# Recognition of the chaperone TorD by a helical minibinder

TorD is a bacterial molecular chaperone. The site considered here combines helical surface with neighbouring loops, and its partner is a three-helix minibinder of 63 residues. Nothing below rests on experiment: structures and outcomes alike are computed.

Target sequence, which may represent a single domain: MSTFTLNAENLQALSRLFTYPETWPVTDIQRLALTAGEVTGGAAADDFNLTTLQNNYVRLFINTLPEVPCPPYGSFYLEGTLMGPSTIRLKKMYREYGFETDEIPDHIAVELEFLALLSTLSSHDLVREDYDFLLGHLRQWVPDFFKQVERSDDTGFYKEVSRYAKQVLF

Starting binder: SEEEERLIEQLVRGMVEVAGFTERLARRIIQYLIRKAGPNWVEVLQEFYEIFIEMLREQERRR

Predicted structure:
């Protein structure tokens, strides 16, 4: 089913879903509701709106370190600190491709966005190694991140985003 | 050469129109691919262009 395919479309949707929601993400929420063949309970709550979604995002992913419940950065899970060696490796690769971001390079949304970019080019051996490296890197740390989201997300919305991400990435 | 420039512009167009890249990003990626490919870069860029041609053909088959 296309909702579980490891492709640019699903990776881009996941990147947006793990980004701070400045506006109500109608299309991405609709996609999320279809990923398991069911309408999700968290997103269906009567009072679930943009403000609730924004507050949920901030509570889970943005609070100051080390008290962030679910740090969305690979180096936290791999190296125990922000801006570790893996972060710097990614920044170098992004620079080579001309990919720019205002975020820390190993934020899950950034890694997903760049993986989507590489996926359109990855059938060629010249890019395949970089794609495999980034996919392997992401797979190495996100299971622990998803566990933290499952423990911490009272509304259920980001639990469902994480479930969708797991189905796409694994 | 003119042939080389035409290939670059064809690839830029394919990346932008078929895969949704911005023109700026497409050109930056092409510069990197040329460096990574080395002396064989013309052939490599043609191979990348074929990726986008095949993507377009697949889109046409799916309407």
């Amino acid at each position: 089913m296309s909702t579980f395919t490891l492709n640019a479309e699903n990776l881009q949707a996941l990147s947006r879903l793990f980004t701070y929601p400045e506006t109500w993400p109608v299309t991405d929420i609709q996609r999320l509701a279809l990923t398991a063949g069911e309408v999700t309970g968290g997103a269906a709550a009567d009072d679930f709106n943009l403000t609730t979604l924004q507050n949920n995002y901030v509570r889970l992913f943005i609070n100051t370190l080390p008290e962030v419940p679910c740090p969305p950065y690979g180096s936290f899970y791999l190296e125990g600190t922000l801006m570790g060696p893996s972060t710097i490796r990614l920044k170098k690769m992004y620079r080579e491709y001309g990919f720019e971001t205002d975020e820390i390079p190993d934020h899950i949304a950034v890694e997903l966005e760049f993986l989507a970019l590489l996926s359109t080019l990855s059938s060629h051996d010249l890019v395949r190694e970089d794609y495999d490296f980034l996919l392997g890197h992401l797979r190495q740390w996100v299971p622990d991140f998803f566990k933290q989201v499952e423990r911490s997300d009272d509304t259920g919305f980001y639990k469902e985003v994480s479930r969708y991400a797991k189905q796409v990435l694994f | 050469s003119e042939e080389e420039e035409r290939l670059i512009e064809q690839l830029v167009r394919g990346m932008v129109e078929v895969a949704g890249f911005t023109e700026r990003l497409a050109r930056r990626i092409i510069q990197y691919l040329i460096r990574k490919a080395g002396p064989n870069w013309v052939e490599v860029l043609q191979e990348f262009y074929e990726i986008f041609i095949e993507m377009l053909r697949e889109q046409e088959r799916r309407r």

The target offers a nonpolar patch formed by Leu117, Leu121, Leu126 and Val127, bordered by Tyr97, His124 and the acidic Glu96, Glu100 and Asp130. The binder meets it mainly with its second and third helices. Each mutant is made from, and compared with, the working design, meaning the best binder so far.

## 1. Binder position 37

Tyrosine in place of Ala37 is predicted to weaken binding greatly. The alanine, in the second helix, only grazes target Leu126, and the mutant has no reliable bound structure. The ring may need more room than this position offers.

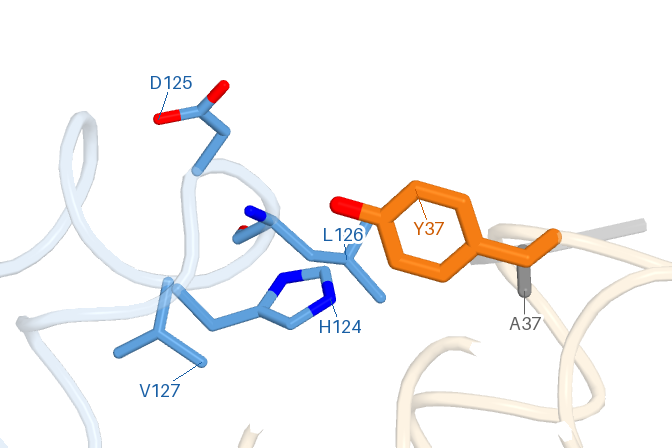
Tyrosine (orange) in place of Ala37 (gray), overlaid on the earlier pose, with target residues His124 to Val127 (blue). Dashes in these pictures mark polar contacts in a single prediction; the text counts only contacts that most of the models share.

## 2. Binder position 48

With lysine in place of Phe48, predicted affinity decreases sharply. From the third helix, the phenylalanine nestles against target Leu121, His124, Leu126 and Val127. The mutant cannot be placed with confidence, plausibly because a flexible, charged chain is a poor substitute for a ring on this largely nonpolar surface.

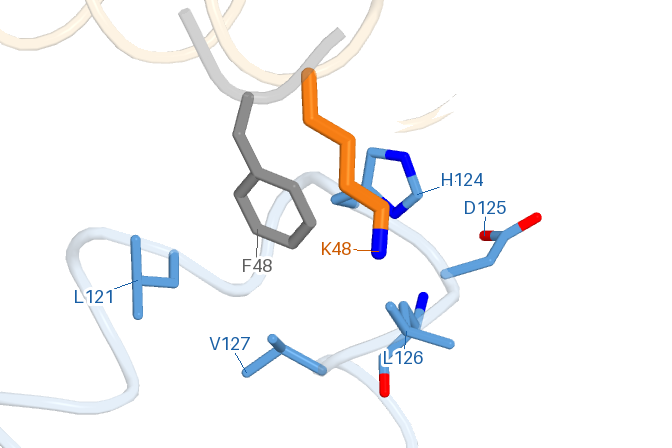
Lysine in place of Phe48, overlaid on the earlier pose beside target Leu121, His124, Leu126 and Val127.

## 3. Binder positions 28 and 29

Phenylalanine in place of Arg28, with valine in place of Ile29, comes out behind in the prediction. In the second helix, Arg28 rests on target Gly98, and Ile29 on target Tyr97 and Leu117. The mutant's contacts are uncertain, and neither mutation can be blamed individually.

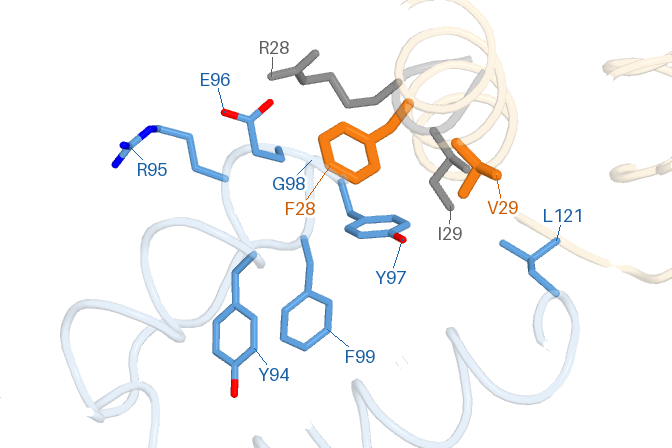
Phenylalanine and valine in place of Arg28 and Ile29, overlaid on the earlier pose near target Tyr97 and Gly98.

## 4. Binder position 48

Methionine in place of Phe48 is expected to hurt badly. The ring's packing around target Leu121 and Leu126 gives way to an ill-defined complex. Since methionine is also nonpolar, the ring's size and flat shape probably matter as well.

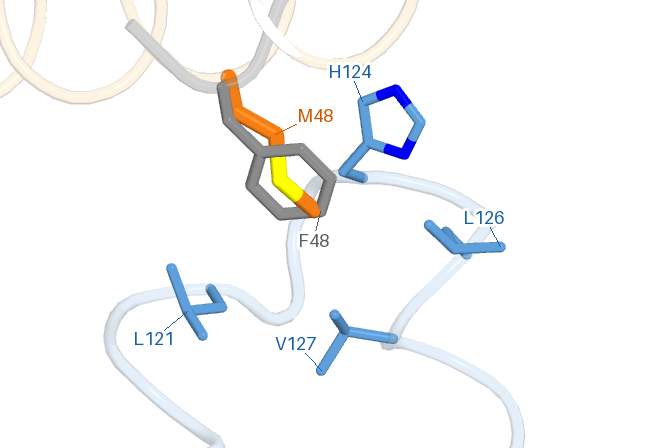
Methionine in place of Phe48, with target Leu121, His124, Leu126 and Val127.

## 5. Binder positions 24 and 33

A mutant with tyrosine in place of Arg24 and glutamate in place of Leu33 is predicted to bind far more weakly. Arg24 forms a salt bridge with target Glu100, while Leu33 lies against target Leu126. No dependable arrangement emerges, and either the lost charge pair or an acid beside a leucine could be responsible.

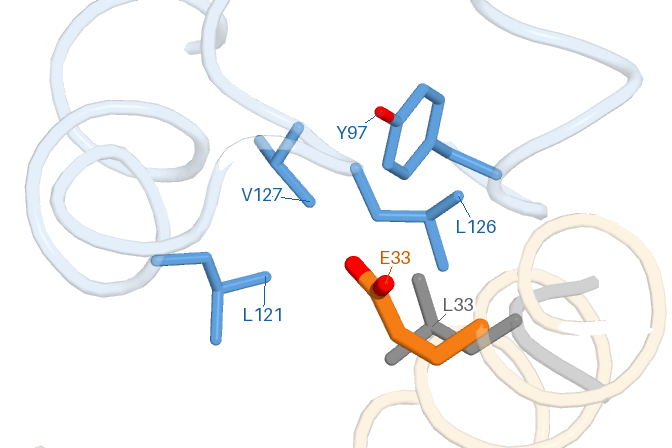
Glutamate in place of Leu33, overlaid on the earlier pose near target Tyr97, Leu121 and Leu126.

## 6. Binder positions 32 and 47

Lysine in place of Tyr32, with histidine in place of Glu47, comes out far behind in the prediction. Tyr32 covers target Glu96 and Tyr97, and Glu47 hydrogen-bonds to target His124. The mutant's position is unresolved, and the cost could arise at either contact.

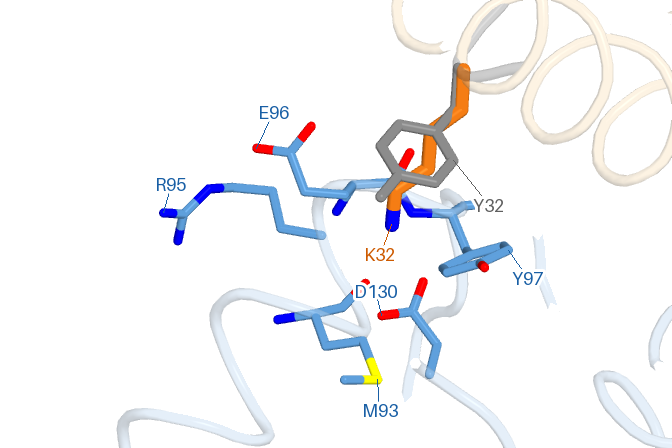
Lysine in place of Tyr32, overlaid on the earlier pose near target Glu96, Tyr97 and Asp130.

## 7. Binder positions 33 and 35

Predicted affinity decreases steeply with alanine in place of Leu33 and lysine in place of Arg35. Leu33 meets target Leu126, whereas Arg35 merely brushes target Glu96. Lost leucine packing is a plausible cause, but the mutations are not separated and the new geometry is uncertain.

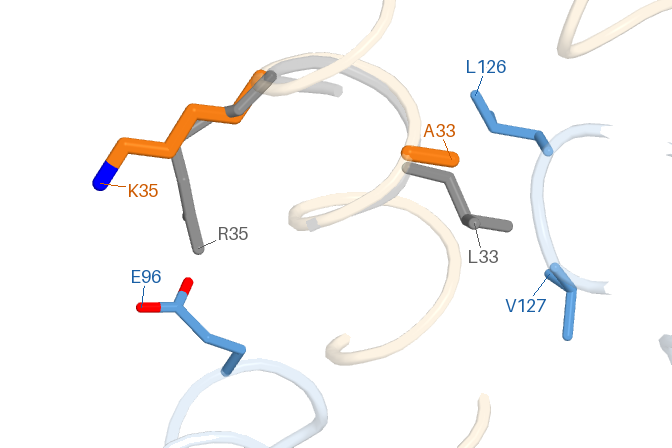
Alanine and lysine in place of Leu33 and Arg35, overlaid on the earlier pose near target Glu96 and Leu126.

## 8. Binder position 21

Arginine in place of Phe21 is predicted to strengthen binding, and joins the working design. This loop residue keeps its contact with target Leu117 and adds a salt bridge to target Glu113 and a hydrogen bond to that residue's backbone. Binder Ile51 and Met55 also settle against target His124 and Thr120, respectively, so the benefit may reflect altered seating as well as charge pairing.

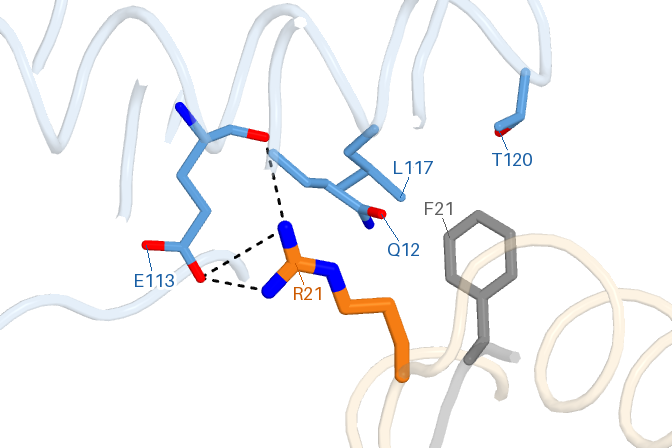
Arginine in place of Phe21, with target Glu113, Leu117 and Thr120.

## 9. Binder position 48

Glutamate in place of Phe48 is predicted to weaken binding severely. The ring's contacts around target Leu121 and Val127 have no credible replacement. Burying a carboxylate there would probably strip away its water with little compensation.

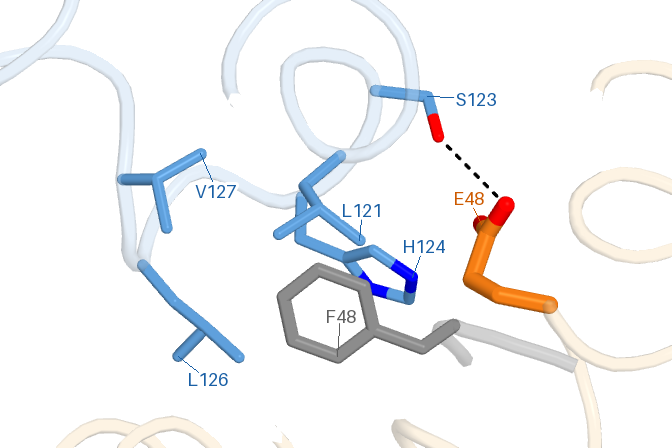
Glutamate in place of Phe48, with target Leu121, His124, Leu126 and Val127.

## 10. Binder position 32

Histidine in place of Tyr32 leaves predicted affinity essentially unchanged, so the working design keeps tyrosine. Both rings lie against target Glu96 and Tyr97 and hydrogen-bond to the glutamate, with histidine engaging its backbone. Binder Arg28 gains a hydrogen bond to the backbone of target Gly98. Either polar ring seems adequate.

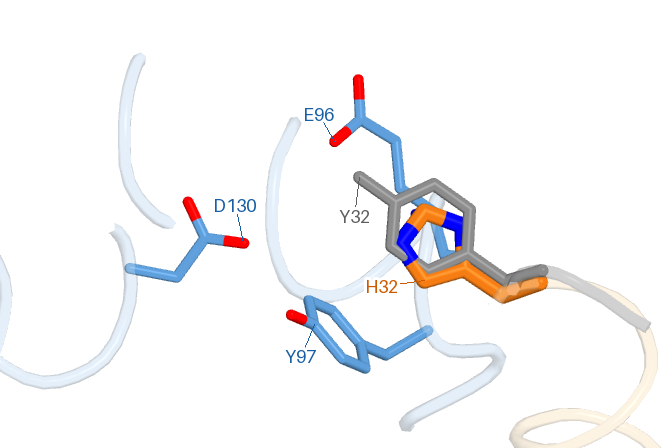
Histidine in place of Tyr32, with target Glu96, Tyr97 and Asp130.

## 11. Binder positions 33 and 48

Tyrosine in place of Leu33, together with threonine in place of Phe48, is expected to hurt greatly. Both original residues touch target Leu126, and the mutant finds no well-defined seat. Losing Phe48 could suffice, judging from the other mutations there, so the tyrosine's effect is unknown.

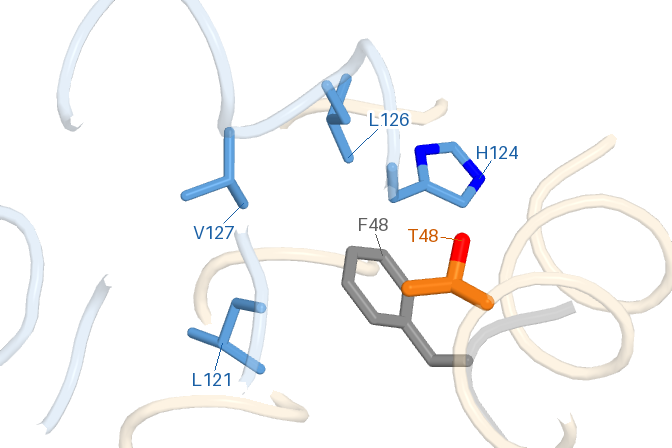
Threonine in place of Phe48, overlaid on the earlier pose near target Leu121, His124 and Leu126.

## 12. Binder positions 28 and 51

With isoleucine in place of Arg28 and glutamine in place of Ile51, the mutant is predicted to bind much more weakly. Arg28 contacts target Gly98 and now forms a salt bridge with target Glu100, while Ile51 leans on target Ser123 and His124. The new complex is uncertain; lost charge, lost nonpolar packing or both may matter.

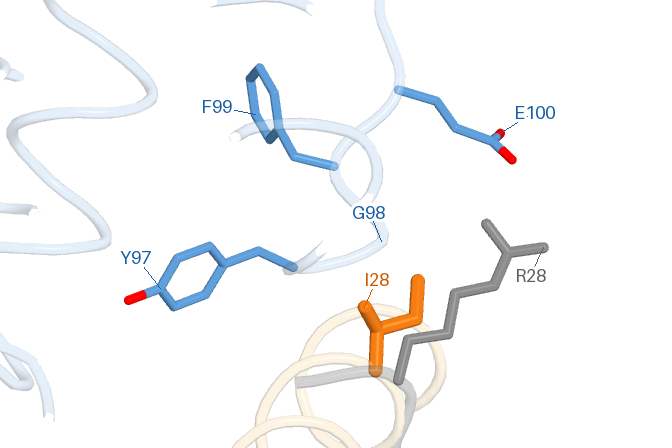
Isoleucine in place of Arg28, overlaid on the earlier pose near target Gly98 and Glu100.

## 13. Binder position 47

Threonine in place of Glu47 comes out far behind in the prediction. The glutamate reaches from the third helix to hydrogen-bond with target His124, and without it the binder has no trustworthy placement. Threonine may be too short to reach, or the negative charge itself may count.

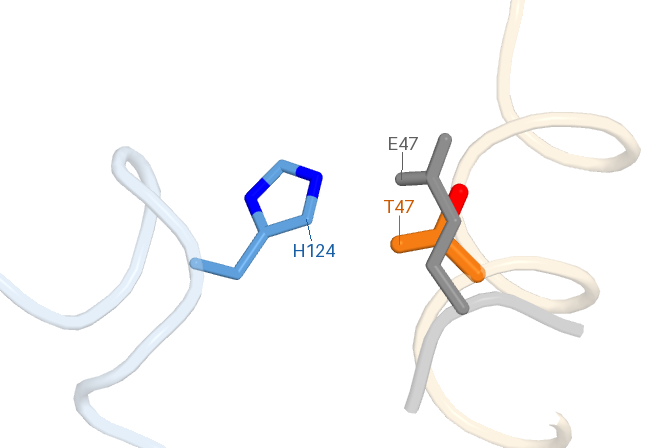
Threonine in place of Glu47, with target His124.

## 14. Binder position 55

With glutamine in place of Met55, predicted affinity increases, and the mutation is kept. Methionine simply rests against target Thr120, whereas glutamine hydrogen-bonds to its backbone, suggesting that an amide of similar length better suits this spot. Elsewhere, binder Arg28 gains a hydrogen bond to the backbone of target Gly98, and binder Tyr32 loses its bond to target Glu96.

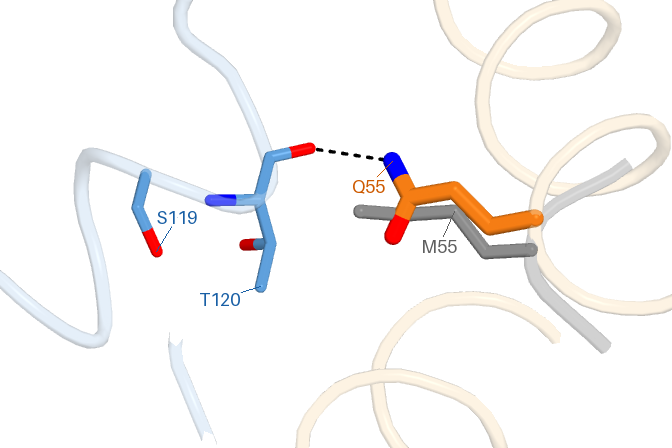
Glutamine in place of Met55, with target Ser119 and Thr120.

## 15. Binder positions 29 and 47

Tyrosine in place of Ile29, with threonine in place of Glu47, is predicted to weaken binding drastically. Ile29 contacts target Tyr97 and Leu117, and Glu47 bonds to target His124; the mutant's contacts cannot be assigned. The threonine is very costly alone in mutant 13, so little can be inferred about the tyrosine.

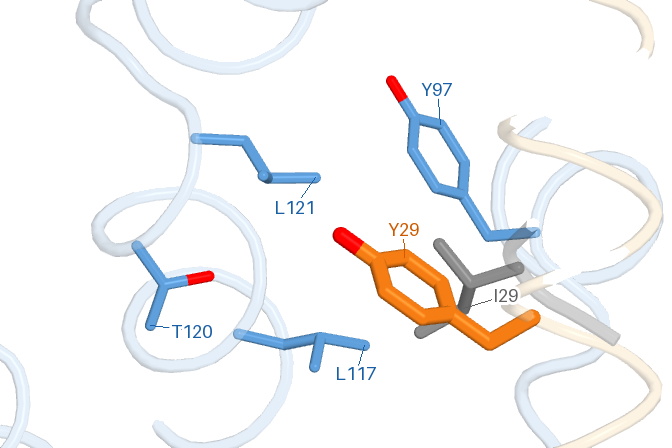
Tyrosine in place of Ile29, with target Tyr97, Leu117 and Leu121.

## 16. Binder positions 25 and 36

Alanine in place of Leu25, combined with valine in place of Lys36, is expected to hurt severely. Leu25 only skims target Tyr97 to Phe99. Lys36 lies along target Leu126, hydrogen-bonds to its backbone and forms a salt bridge with target Asp130. Valine can supply neither polar interaction, which may explain the poorly defined complex, although the alanine could contribute.

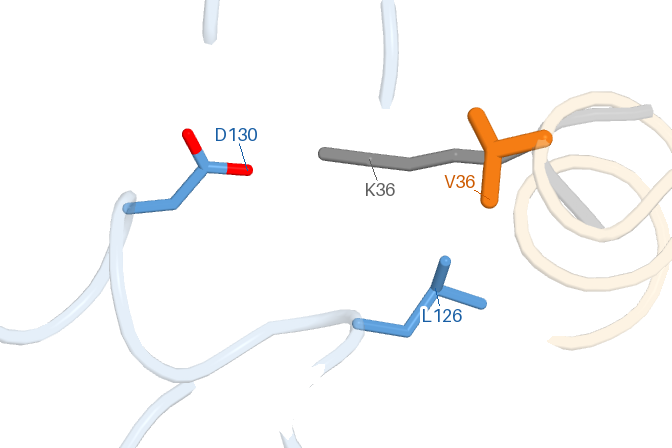
Valine in place of Lys36, overlaid on the earlier pose near target Leu126 and Asp130.

## 17. Binder positions 29 and 32

A mutant with threonine in place of Ile29 and histidine in place of Tyr32 is predicted to bind more tightly, and becomes the working design. Threonine still touches target Leu117 but trades packing against target Tyr97 for a hydrogen bond to its backbone. Histidine preserves the ring contacts with target Glu96 and Tyr97.

Binder Met15, Arg28 and Leu33 gain packing against target Leu117, Glu100 and Tyr97, respectively, while binder Lys36 loses its hydrogen bond to target Leu126. Histidine alone is neutral in mutant 10, which points to the threonine or the combination, though that comparison uses an earlier working design.

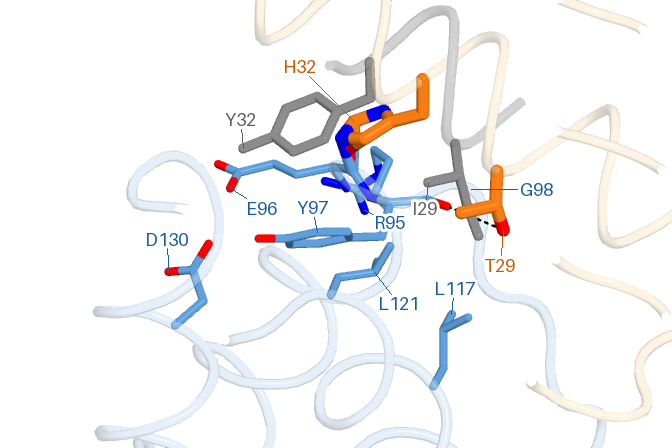
Threonine and histidine in place of Ile29 and Tyr32, with target Glu96, Tyr97 and Leu117.

## 18. Binder positions 2 and 21

Serine in place of Glu2, with valine in place of Arg21, comes out ahead in the prediction, and both are carried forward. Position 2, in the first helix, has no lasting target contact in either form. Arg21 touches target Phe99 and pairs with target Glu113, whereas valine only just reaches target Leu117.

Binder Leu25 and Leu33 gain packing against target Phe99 and Leu126, respectively, and binder Thr29 adds a backbone-to-backbone hydrogen bond with target Tyr97. Meanwhile, Leu33 leaves target Tyr97 and Leu121, and binder Met15 leaves target Leu117. These exchanges do not clearly explain the gain, but the salt bridge appears dispensable.

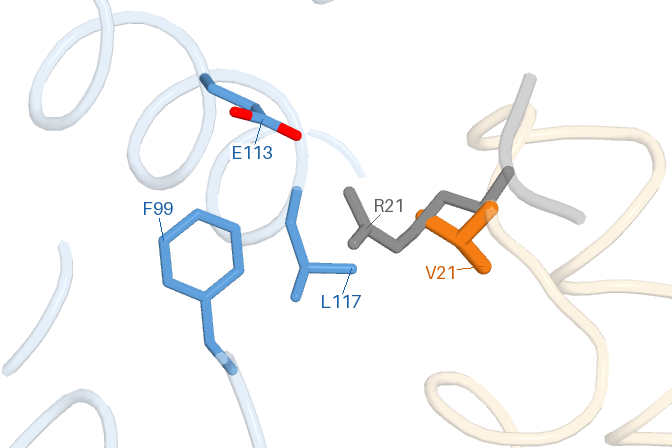
Valine in place of Arg21, with target Phe99, Glu113 and Leu117.

## 19. Binder positions 32 and 44

With valine in place of His32 and glutamate in place of Val44, predicted affinity decreases greatly. His32 lies against target Glu96 and Tyr97 and bonds to the former's backbone, while Val44 lightly touches target His124 and Leu126. The mutant has no convincing bound arrangement, perhaps through loss of the ring or a new charge near the nonpolar patch.

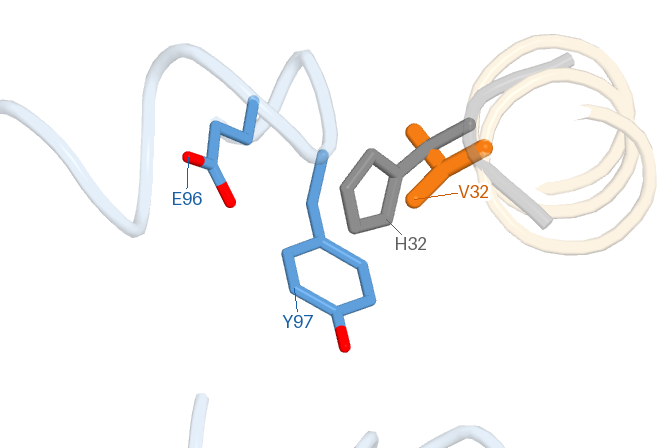
Valine in place of His32, with target Glu96 and Tyr97.

## What TorD asks of a binder

The best design is mutant 18, which has a confidently modelled interface and comes out far ahead of the start in the prediction. It carries Ser2, Val21, Thr29, His32 and Gln55.

Final binder: SSEEERLIEQLVRGMVEVAGVTERLARRTIQHLIRKAGPNWVEVLQEFYEIFIEQLREQERRR

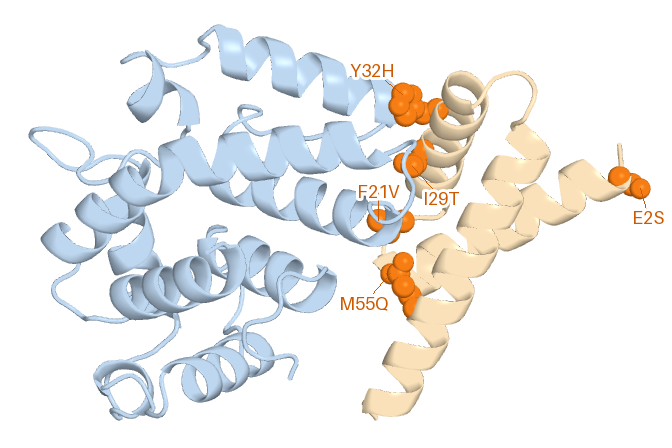
The final complex, with the target pale blue, the binder pale orange and side chains that differ from the start as orange spheres.

The predictions favor a nonpolar centre built on binder Phe48, which meets target Leu121, His124, Leu126 and Val127, with binder Leu33, Ile51 and Phe52 packing alongside. They also favor glutamate at binder position 47, within reach of target His124. Single mutations support the importance of both Phe48 and Glu47.

Around this centre, they favor side chains that hydrogen-bond to the target's backbone: glutamine at 55 for target Thr120 and, less certainly, threonine at 29 for target Tyr97. Position 32 accepts a polar ring, either histidine or tyrosine. Long basic residues complement the acidic rim, with binder Arg24 and Arg28 at target Glu100, binder Lys36 at target Asp130 and binder Arg62 at target Glu9, although none is tested alone. Loop position 21 appears more permissive.

The predictions argue against a charged or flexible replacement for Phe48, threonine at 47 and a bulky ring at 37. More tentatively, because the evidence comes from paired mutations, they also discourage replacing Leu33, removing the ring at 32 or giving up the positive charges at 24, 28 and 36.